Antibody side chains at a loop of a Flavobacteriales ABC transporter permease

A phenylalanine on a proline-containing loop marked the binding site on this target, an ABC transporter permease from Flavobacteriales, or possibly one domain of it. The binder was an antibody Fv. Every structure and outcome here was predicted by a model, and none was checked by experiment.

Target sequence: MLINKENITSIIPQRAPFVMIDHLLAADETGFRTEFKIASDNLFLENTVLSESALIENIAQTCAAGFGYLNSLEEGGEPKLGFIGAVTQVQVEQAAKENDLIETSVQVLSTFDTIHLVEGTARSNGKVLLTCQMKIVLA

Starting design: VH: QVQLVQSGAEVKKPGASVKVSCKASGYTFTVYAMHWVRQAPGQGLEWMGYIYEIFSLLKYNEKFKGKATMTSDTSASTAYMELSSLRSDDTAVYYCARSAYGQLLIDYWGQGTTVTVSS VL: DIVMTQSPSTLSASVGDRVTITCKASQSIDGYLAWYQQKPGKAPKLLISDATKLESGVPSRFSGSGSGTEFTLTISSLQPDDFATYFCQQALGEPVTFGQGTKLEIK

The predicted pose of the binder on its target:
């Protein structure tokens, strides 16, 4: 575990109630891993089912945490604002529900200047919930 | 530069409705939540709710459910707030306001729209 | 709902005075507090975010302090331009709530 729940907002720009990651588990130049427990009061739940857009946001915040962590190793780094430039190839396999543990992996596919192409996969209980590709623009 | 420009003042009779617009510029409209805040004459600020397009969230303060309807036109970067069945105690200045990315911290305000309800 | 209570409701002071305005939250909001200045007929303007962070373009005579449930806005040397109403806002949760305001009157 690299960053725990109590410190996760030190490396991402999001704040309560929009935080969609609990722990940063691993981060290097090739990829990132996080986990997130869906609490019953999560903003994105409707009838105990998490929205698909919330899984996309979970993947985006995983990117922000991973890049934020790597930047923090370079002294004096503030959390950088990362924007989703595009989301493509969204494939939804099944819904996430209240109390599920979401395990998210991100693979960095390529980097051009400040733009990173990534592939994100959100899982629960070993089953894929959603995969997509994203262009992340770092400020 | 972030700008929020609201439609002009309105004078309405009880029972009518009014729709206030808020044109945003200088940022990507869908990425930030747009809030509406009411200020009655000589009173404090009262949060009405927000639209957050990228998250498909539409949140109302319970006090304003059934009274206010918030919508947006993303192609025009414009938010709207409609008040129905106006009463004299709906007389107020109505602000649109943007919050910081992924937060509830309001960082930019429109100039306000005065809605006056009188017989 | 998180209730924000400001004190005092009205404050009269002279140019050059040090003034403080207090904001109390009904439960811990950590550092998720903002301060706004509102002049008559104008929209509020953000002065302080995250309880202590001075926003760009805001005079250095303004400062914020506090965490948890008690927060203070301080003006170290009051200027004529500081006549306004001041509001705090908690940014922790929904519904978003504001303090009732403090009207600062210049003698």
């Amino acid at each position: 575990m690299l960053i725990n729940k109590e410190n996760i907002t030190s490396i991402i720009p999001q704040r309560a109630p929009f935080v969609m990651i609990d722990h940063l588990l691993a981060a290097d130049e090739t990829g990132f891993r996080t986990e997130f427990k869906i609490a019953s009061d999560n903003l994105f739940l409707e009838n105990t089912v998490l929205s698909e857009s919330a899984l996309i946001e979970n993947i985006a915040q995983t990117c922000a945490a991973g890049f934020g962590y790597l930047n923090s190793l370079e002294e004096g780094g503030e959390p950088k604002l990362g924007f989703i430039g595009a989301v493509t190839q969204v494939q939804v396999e099944q819904a996430a529900k209240e109390n599920d543990l979401i395990e998210t992996s991100v693979q960095v596919l390529s980097t051009f200047d400040t733009i990173h192409l990534v592939e994100g996969t959100a899982r629960s209980n070993g089953k894929v919930l959603l995969t997509c590709q994203m262009k992340i623009v770092l400020a | 530069q972030v700008q929020l420009v609201q439609s002009g003042a309105e004078v309405k009779k009880p029972g009518a409705s009014v729709k206030v617009s808020c044109k945003a510029s200088g940022y990507t409209f869908t990425v930030y939540a747009m809030h509406w805040v009411r200020q009655a004459p000589g009173q404090g600020l009262e949060w009405m709710g927000y639209i957050y397009e990228i998250f498909s969230l539409l949140k109302y303060n319970e006090k304003f459910k059934g009274k206010a309807t918030m919508t947006s036109d993303t192609s025009a970067s414009t938010a709207y707030m409609e008040l129905s069945s106006l009463r004299s105690d709906d007389t107020a200045v109505y602000y649109c306001a943007r919050s910081a990315y992924g937060q509830l911290l309001i960082d930019y305000w429109g100039q306000g729209t005065t809605v006056t309800v009188s017989s | 709902d998180i209730v924000m209570t400001q004190s005092p409701s009205t404050l009269s002071a002279s140019v050059g005075d040090r003034v403080t305005i207090t904001c109390k939250a009904s439960q811990s909001i950590d550092g998720y507090l903002a301060w706004y200045q509102q002049k008559p007929g104008k929209a509020p303007k953000l002065l302080i975010s995250d309880a202590t962070k001075l926003e760009s373009g805001v005079p250095s005579r303004f400062s914020g302090s506090g965490s948890g449930t008690e927060f203070t806005l301080t003006i170290s040397s009051l200027q004529p331009d500081d006549f306004a109403t001041y509001f705090c806002q908690q940014a922790l949760g929904e519904p978003v709530t504001f303090g009732q305001g403090t009207k600062l009157e210049i003698k």

Residues are numbered sequentially along each chain, without an antibody numbering scheme. Binder residues are labelled heavy or light, and all others belong to the target.

At the start, heavy Y50, heavy Y52 and heavy L104 gathered around target F18, while heavy F55 and heavy L57 rested against F44. The heavy CDR3 loop followed the target from P13 to F18, and light Y32 covered R15 and A16. Each round was built on and compared with the best design so far, called the reference.

1. Heavy F55M with heavy G102D ranked far lower than the starting design, which remained the reference. Heavy F55, in CDR2, had touched F44 and E57, and heavy G102, in CDR3, had shared a backbone hydrogen bond with R15. The variant could not be placed reliably, so its contacts were unknown, and this round could not apportion blame between the swaps.

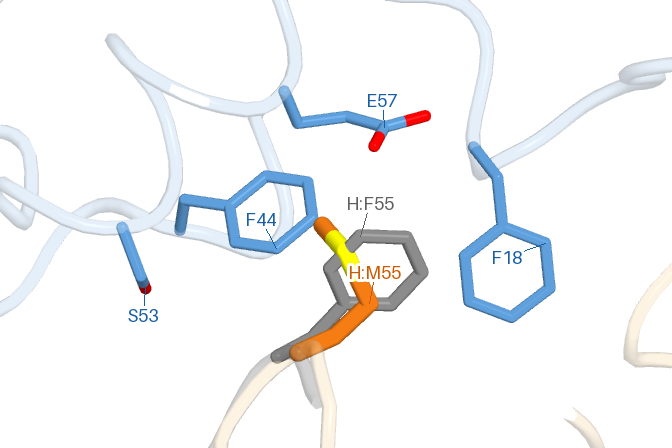
Heavy F55M, overlaid on the earlier pose, with the old side chain in gray, the new one in orange and target F18, F44, S53 and E57 in blue. Dashes in these pictures mark polar contacts in a single prediction; only those that persist from model to model count as bonds in the text.

2. Heavy V31Y was predicted to leave binding about unchanged and was not kept. The CDR1 valine had no lasting contact, whereas tyrosine lay against F83 and hydrogen-bonded to the backbone of I84. Heavy Y101 also gained contacts with G82 and F83, and heavy K59 with L43. The contacts did not explain why these additions brought no advantage.

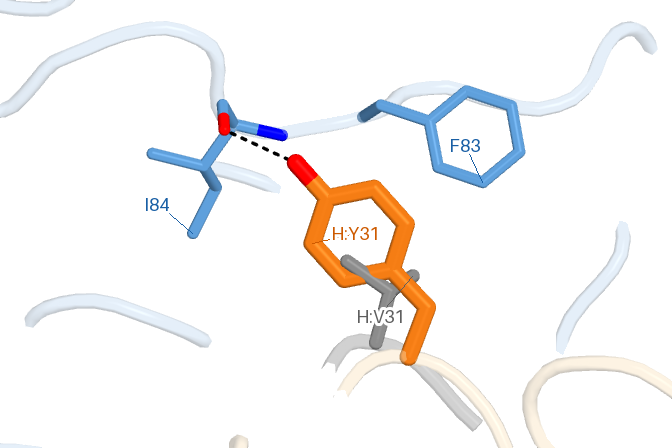
Heavy V31Y beside target F83 and I84.

3. Heavy F55L with light E94S gave a better predicted binder, which became the reference. Leucine retained the contacts with F44 and E57 and added F18. Nearby, heavy L57 reached F18 and L43, and heavy S56 hydrogen-bonded to S53. In light CDR3, serine gave up the glutamate's marginal contact with L43. A smaller, branched side chain may have let heavy CDR2 settle more snugly, although neither swap was tested alone.

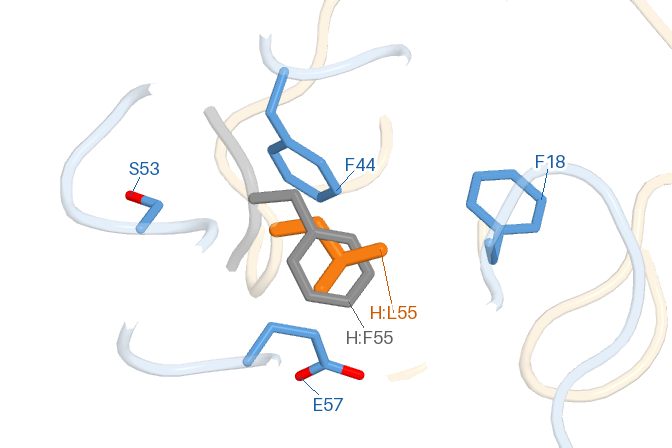
Heavy F55L among target F18, F44, S53 and E57.

4. On its own, heavy G102D was predicted to weaken binding greatly, and it was dropped. The backbone bond to R15 survived, and aspartate added a hydrogen bond to Q14 and contact with F18. However, its carboxylate sat close to that of E57, and heavy L57 lost touch with F18. Charge repulsion, perhaps with crowding, was the likely cost, and it could also have accounted for round 1.

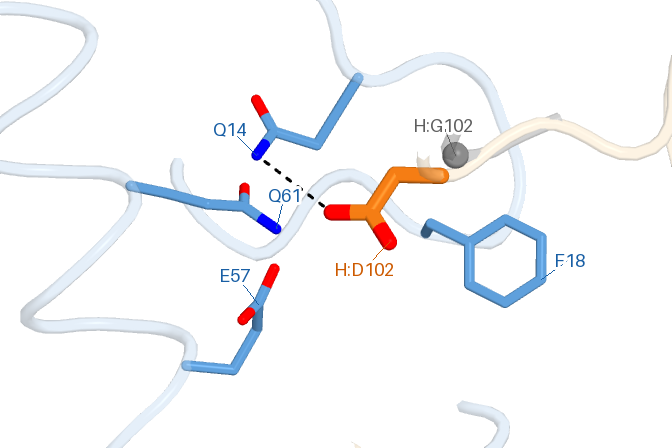
Heavy G102D with target Q14, F18, E57 and Q61.

5. Heavy V31Y, now made on the round 3 design, ranked higher and was carried forward. Where valine had made no sustained contact, tyrosine lay against both F83 and I84 and hydrogen-bonded to the I84 backbone. Heavy Y101 gained a bond to the backbone of G82. Tyrosine plausibly suited this strand by offering both a ring and a polar tip, but the contrast with round 2 suggested that its value depended on the rest of the binder.

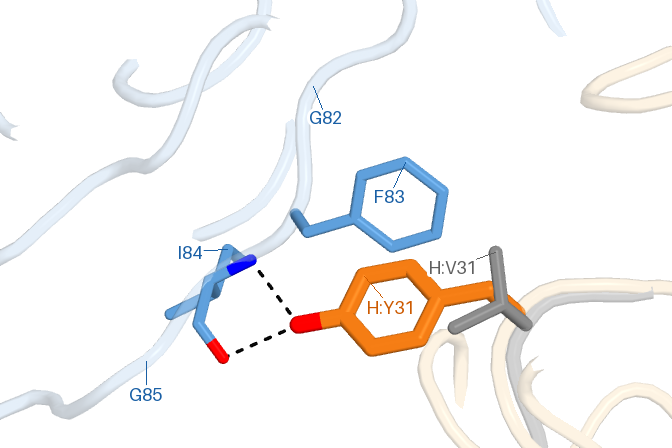
Heavy V31Y alongside target G82, F83, I84 and G85.

6. Heavy Y50F with heavy L55R ranked about level with the reference, which stayed in place. Heavy F50 still met F18 without the hydroxyl. Arginine preserved leucine's contacts with F18, F44 and E57 and formed a salt bridge to E57, while heavy Y101 lost contact with Q14. The cost of taking water away from the charges may have cancelled the benefit of pairing them.

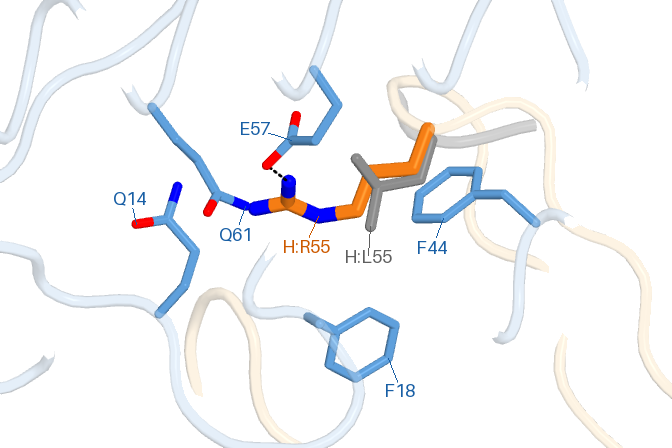
Heavy L55R with target Q14, F18, F44, E57 and Q61.

7. Combining heavy Y31L and heavy L55M produced a poorer predicted binder, and neither swap was retained. Heavy L31 still touched F83 but lost both the packing and the hydrogen bond at I84. Heavy M55 kept its predecessor's partners, and heavy Y101 again lost Q14. The missing I84 contacts offered the simplest explanation, though the more flexible methionine could have contributed.

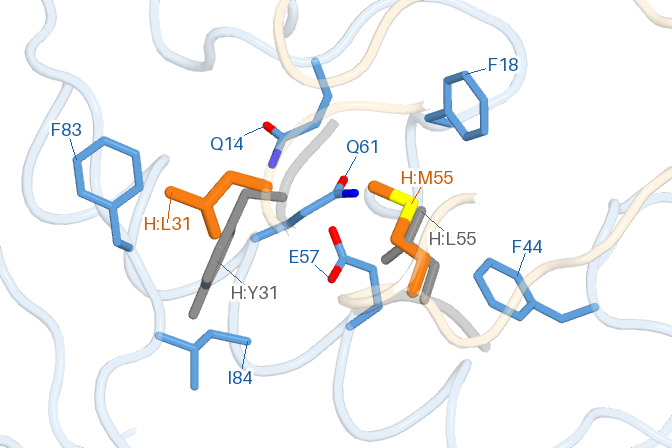
Heavy L55M and heavy Y31L with target residues including F18, F44, E57, F83 and I84.

8. With heavy Q103A and heavy L104F, the design was expected to be a much weaker binder and was set aside. Glutamine had lain along R15, whereas alanine only grazed P13. Phenylalanine met P17 and F18 as leucine had, but the binder shifted on the target. Lost support at R15, the bulkier ring or both may have disturbed the fit of heavy CDR3.

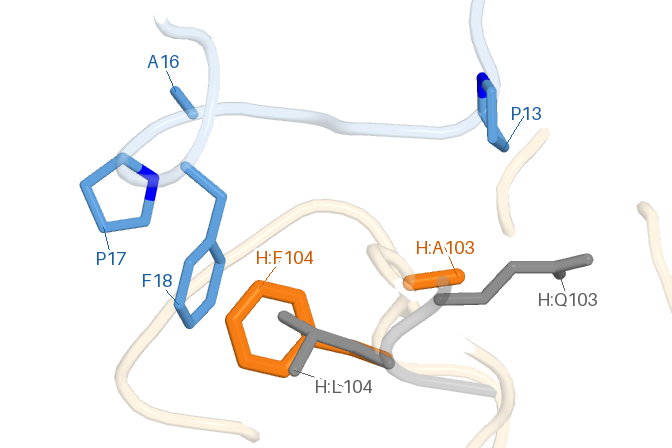
Heavy L104F and heavy Q103A near target P13, A16, P17 and F18, with the old binder overlaid on the new pose.

9. Heavy L104D and light L92Y together ranked far lower, so the reference stood. Heavy L104 had covered P17 and F18, while light L92, in CDR3, had only brushed A16 and P17. No dependable pose emerged. A carboxylate would probably be costly against those nonpolar rings, but crowding by the tyrosine could not be excluded.

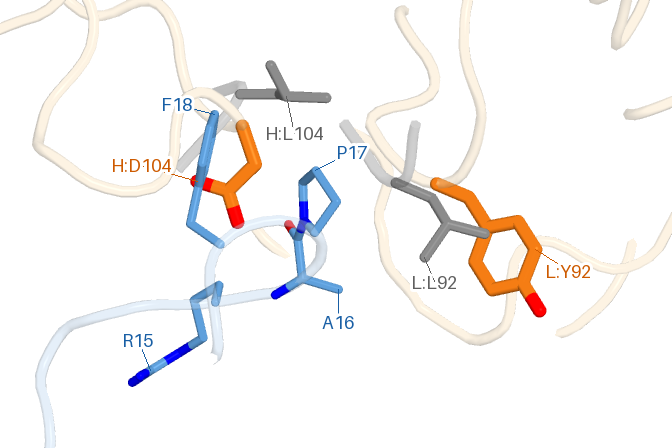
Heavy L104D and light L92Y, overlaid on the earlier pose, near target R15, A16, P17 and F18.

10. Heavy Y52V made little difference to predicted binding and was not adopted. The CDR2 tyrosine had rested against F18, which the shorter valine scarcely reached. That ring contact appeared dispensable, perhaps because other binder side chains also surrounded F18.

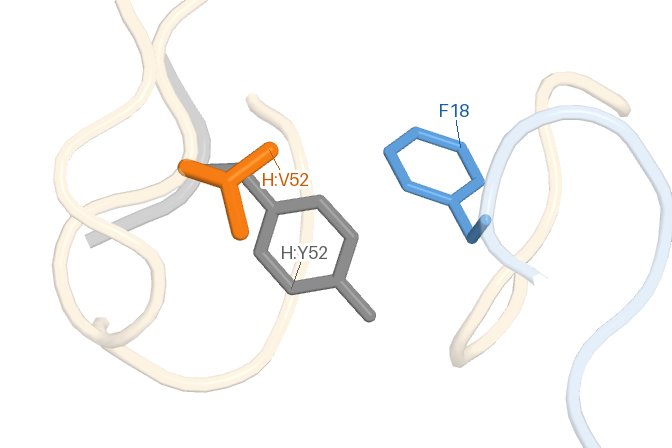
Heavy Y52V next to target F18.

11. Heavy Y52R with light K53L was predicted to weaken binding sharply, and both swaps were discarded. Heavy Y52 had contacted F18, and light K53, in CDR2, had made glancing contact with E78. The variant's placement was too uncertain to interpret. Since valine had been tolerated at heavy 52, arginine's charge or length, or the loss of the light-chain lysine, seemed a likelier cause than the missing ring.

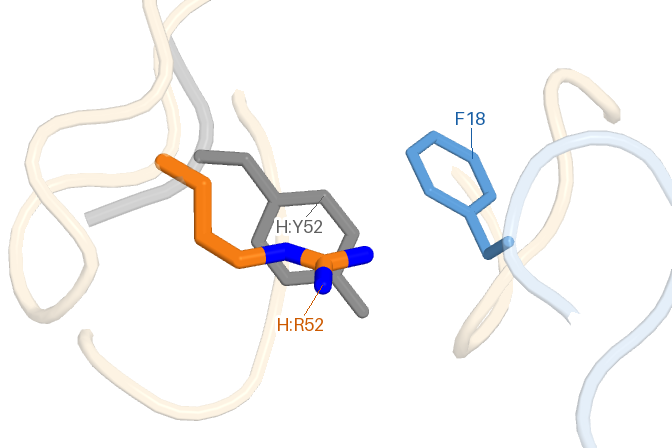
Heavy Y52R, overlaid on the earlier pose, beside target F18.

12. Heavy Y31A plus light Y32D yielded a far poorer predicted binder, leaving the reference unchanged. These CDR1 tyrosines had held different parts of the site, the heavy one at F83 and I84 and the light one at R15. No trustworthy pose was obtained. Aspartate might in principle have paired with R15, but any such attraction apparently failed to offset the removal of both rings.

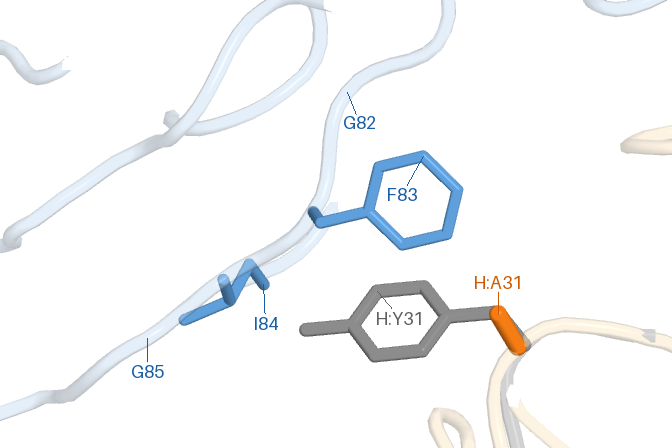
Heavy Y31A, overlaid on the earlier pose, with target G82, F83, I84 and G85.

13. The single swap heavy Y101Q ranked far lower and was rejected. This CDR3 tyrosine had spanned P13 and Q14 on the target loop and L81 and G82 on the strand. Glutamine kept a hydrogen bond to the G82 backbone but none of the packing. Elsewhere, heavy Q103 gained a bond to the P13 backbone and heavy K59 lost one to the L43 backbone. The broad aromatic surface seemed to be what glutamine could not replace.

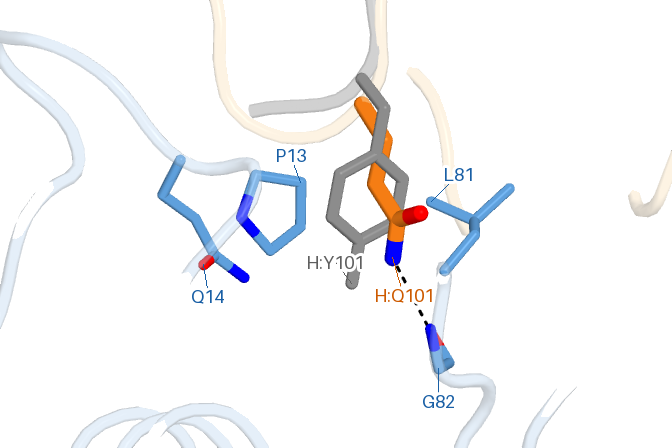
Heavy Y101Q among target P13, Q14, L81 and G82.

14. Light L92I with light S94E was predicted to strengthen binding, and both swaps were kept. Isoleucine, like leucine, only skimmed A16 and P17. Glutamate, the starting residue at light 94, leaned against L43, where serine had found no regular partner. That contact may have helped, but the effects of the two swaps were not separated.

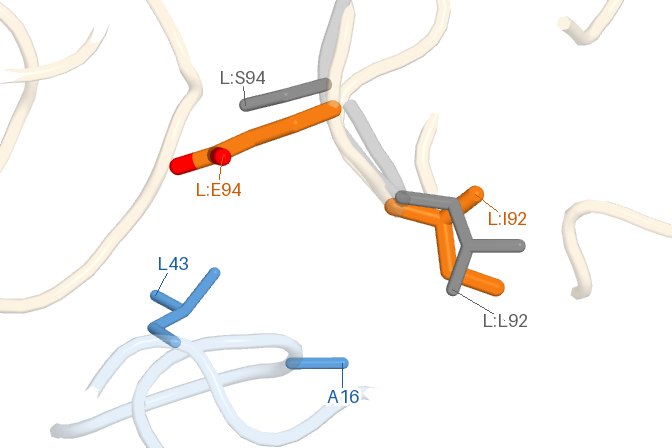
Light L92I and light S94E with target A16 and L43.

The round 14 design was the best overall and was expected to be a much stronger binder than the start. It differed from the start by heavy V31Y, heavy F55L and light L92I, and its interface was modelled with confidence.

Final design: VH: QVQLVQSGAEVKKPGASVKVSCKASGYTFTYYAMHWVRQAPGQGLEWMGYIYEILSLLKYNEKFKGKATMTSDTSASTAYMELSSLRSDDTAVYYCARSAYGQLLIDYWGQGTTVTVSS VL: DIVMTQSPSTLSASVGDRVTITCKASQSIDGYLAWYQQKPGKAPKLLISDATKLESGVPSRFSGSGSGTEFTLTISSLQPDDFATYFCQQAIGEPVTFGQGTKLEIK

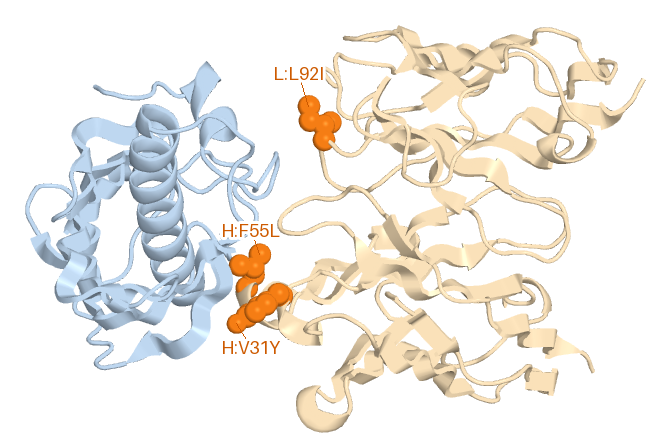
The final complex, with the target in pale blue, the binder in pale orange and the side chains that differ from the start as orange spheres.

For this target, the predictions favored a largely nonpolar cover over P17, F18, L43 and F44, supplied by leucines at heavy 55, 57 and 104 and an aromatic ring at heavy 50. They favored tyrosines at heavy 31 and especially heavy 101, combining packing with hydrogen bonds to the backbone of the L81 to I84 strand. Glycine suited heavy 102, where the backbones met at R15, with heavy Q103 and light Y32 alongside. Light I92 and light E94 were favored as a pair.

There was some latitude: heavy 52 tolerated valine, and heavy 55 accepted arginine together with heavy Y50F. The clearest things to avoid were an acidic side chain at heavy 102, near target E57, and loss of the ring at heavy 101. On the less direct evidence of paired swaps, the predictions also disfavored charge or extra bulk at heavy 104, arginine at heavy 52, and shorter side chains at heavy 31, heavy 103 and light 32.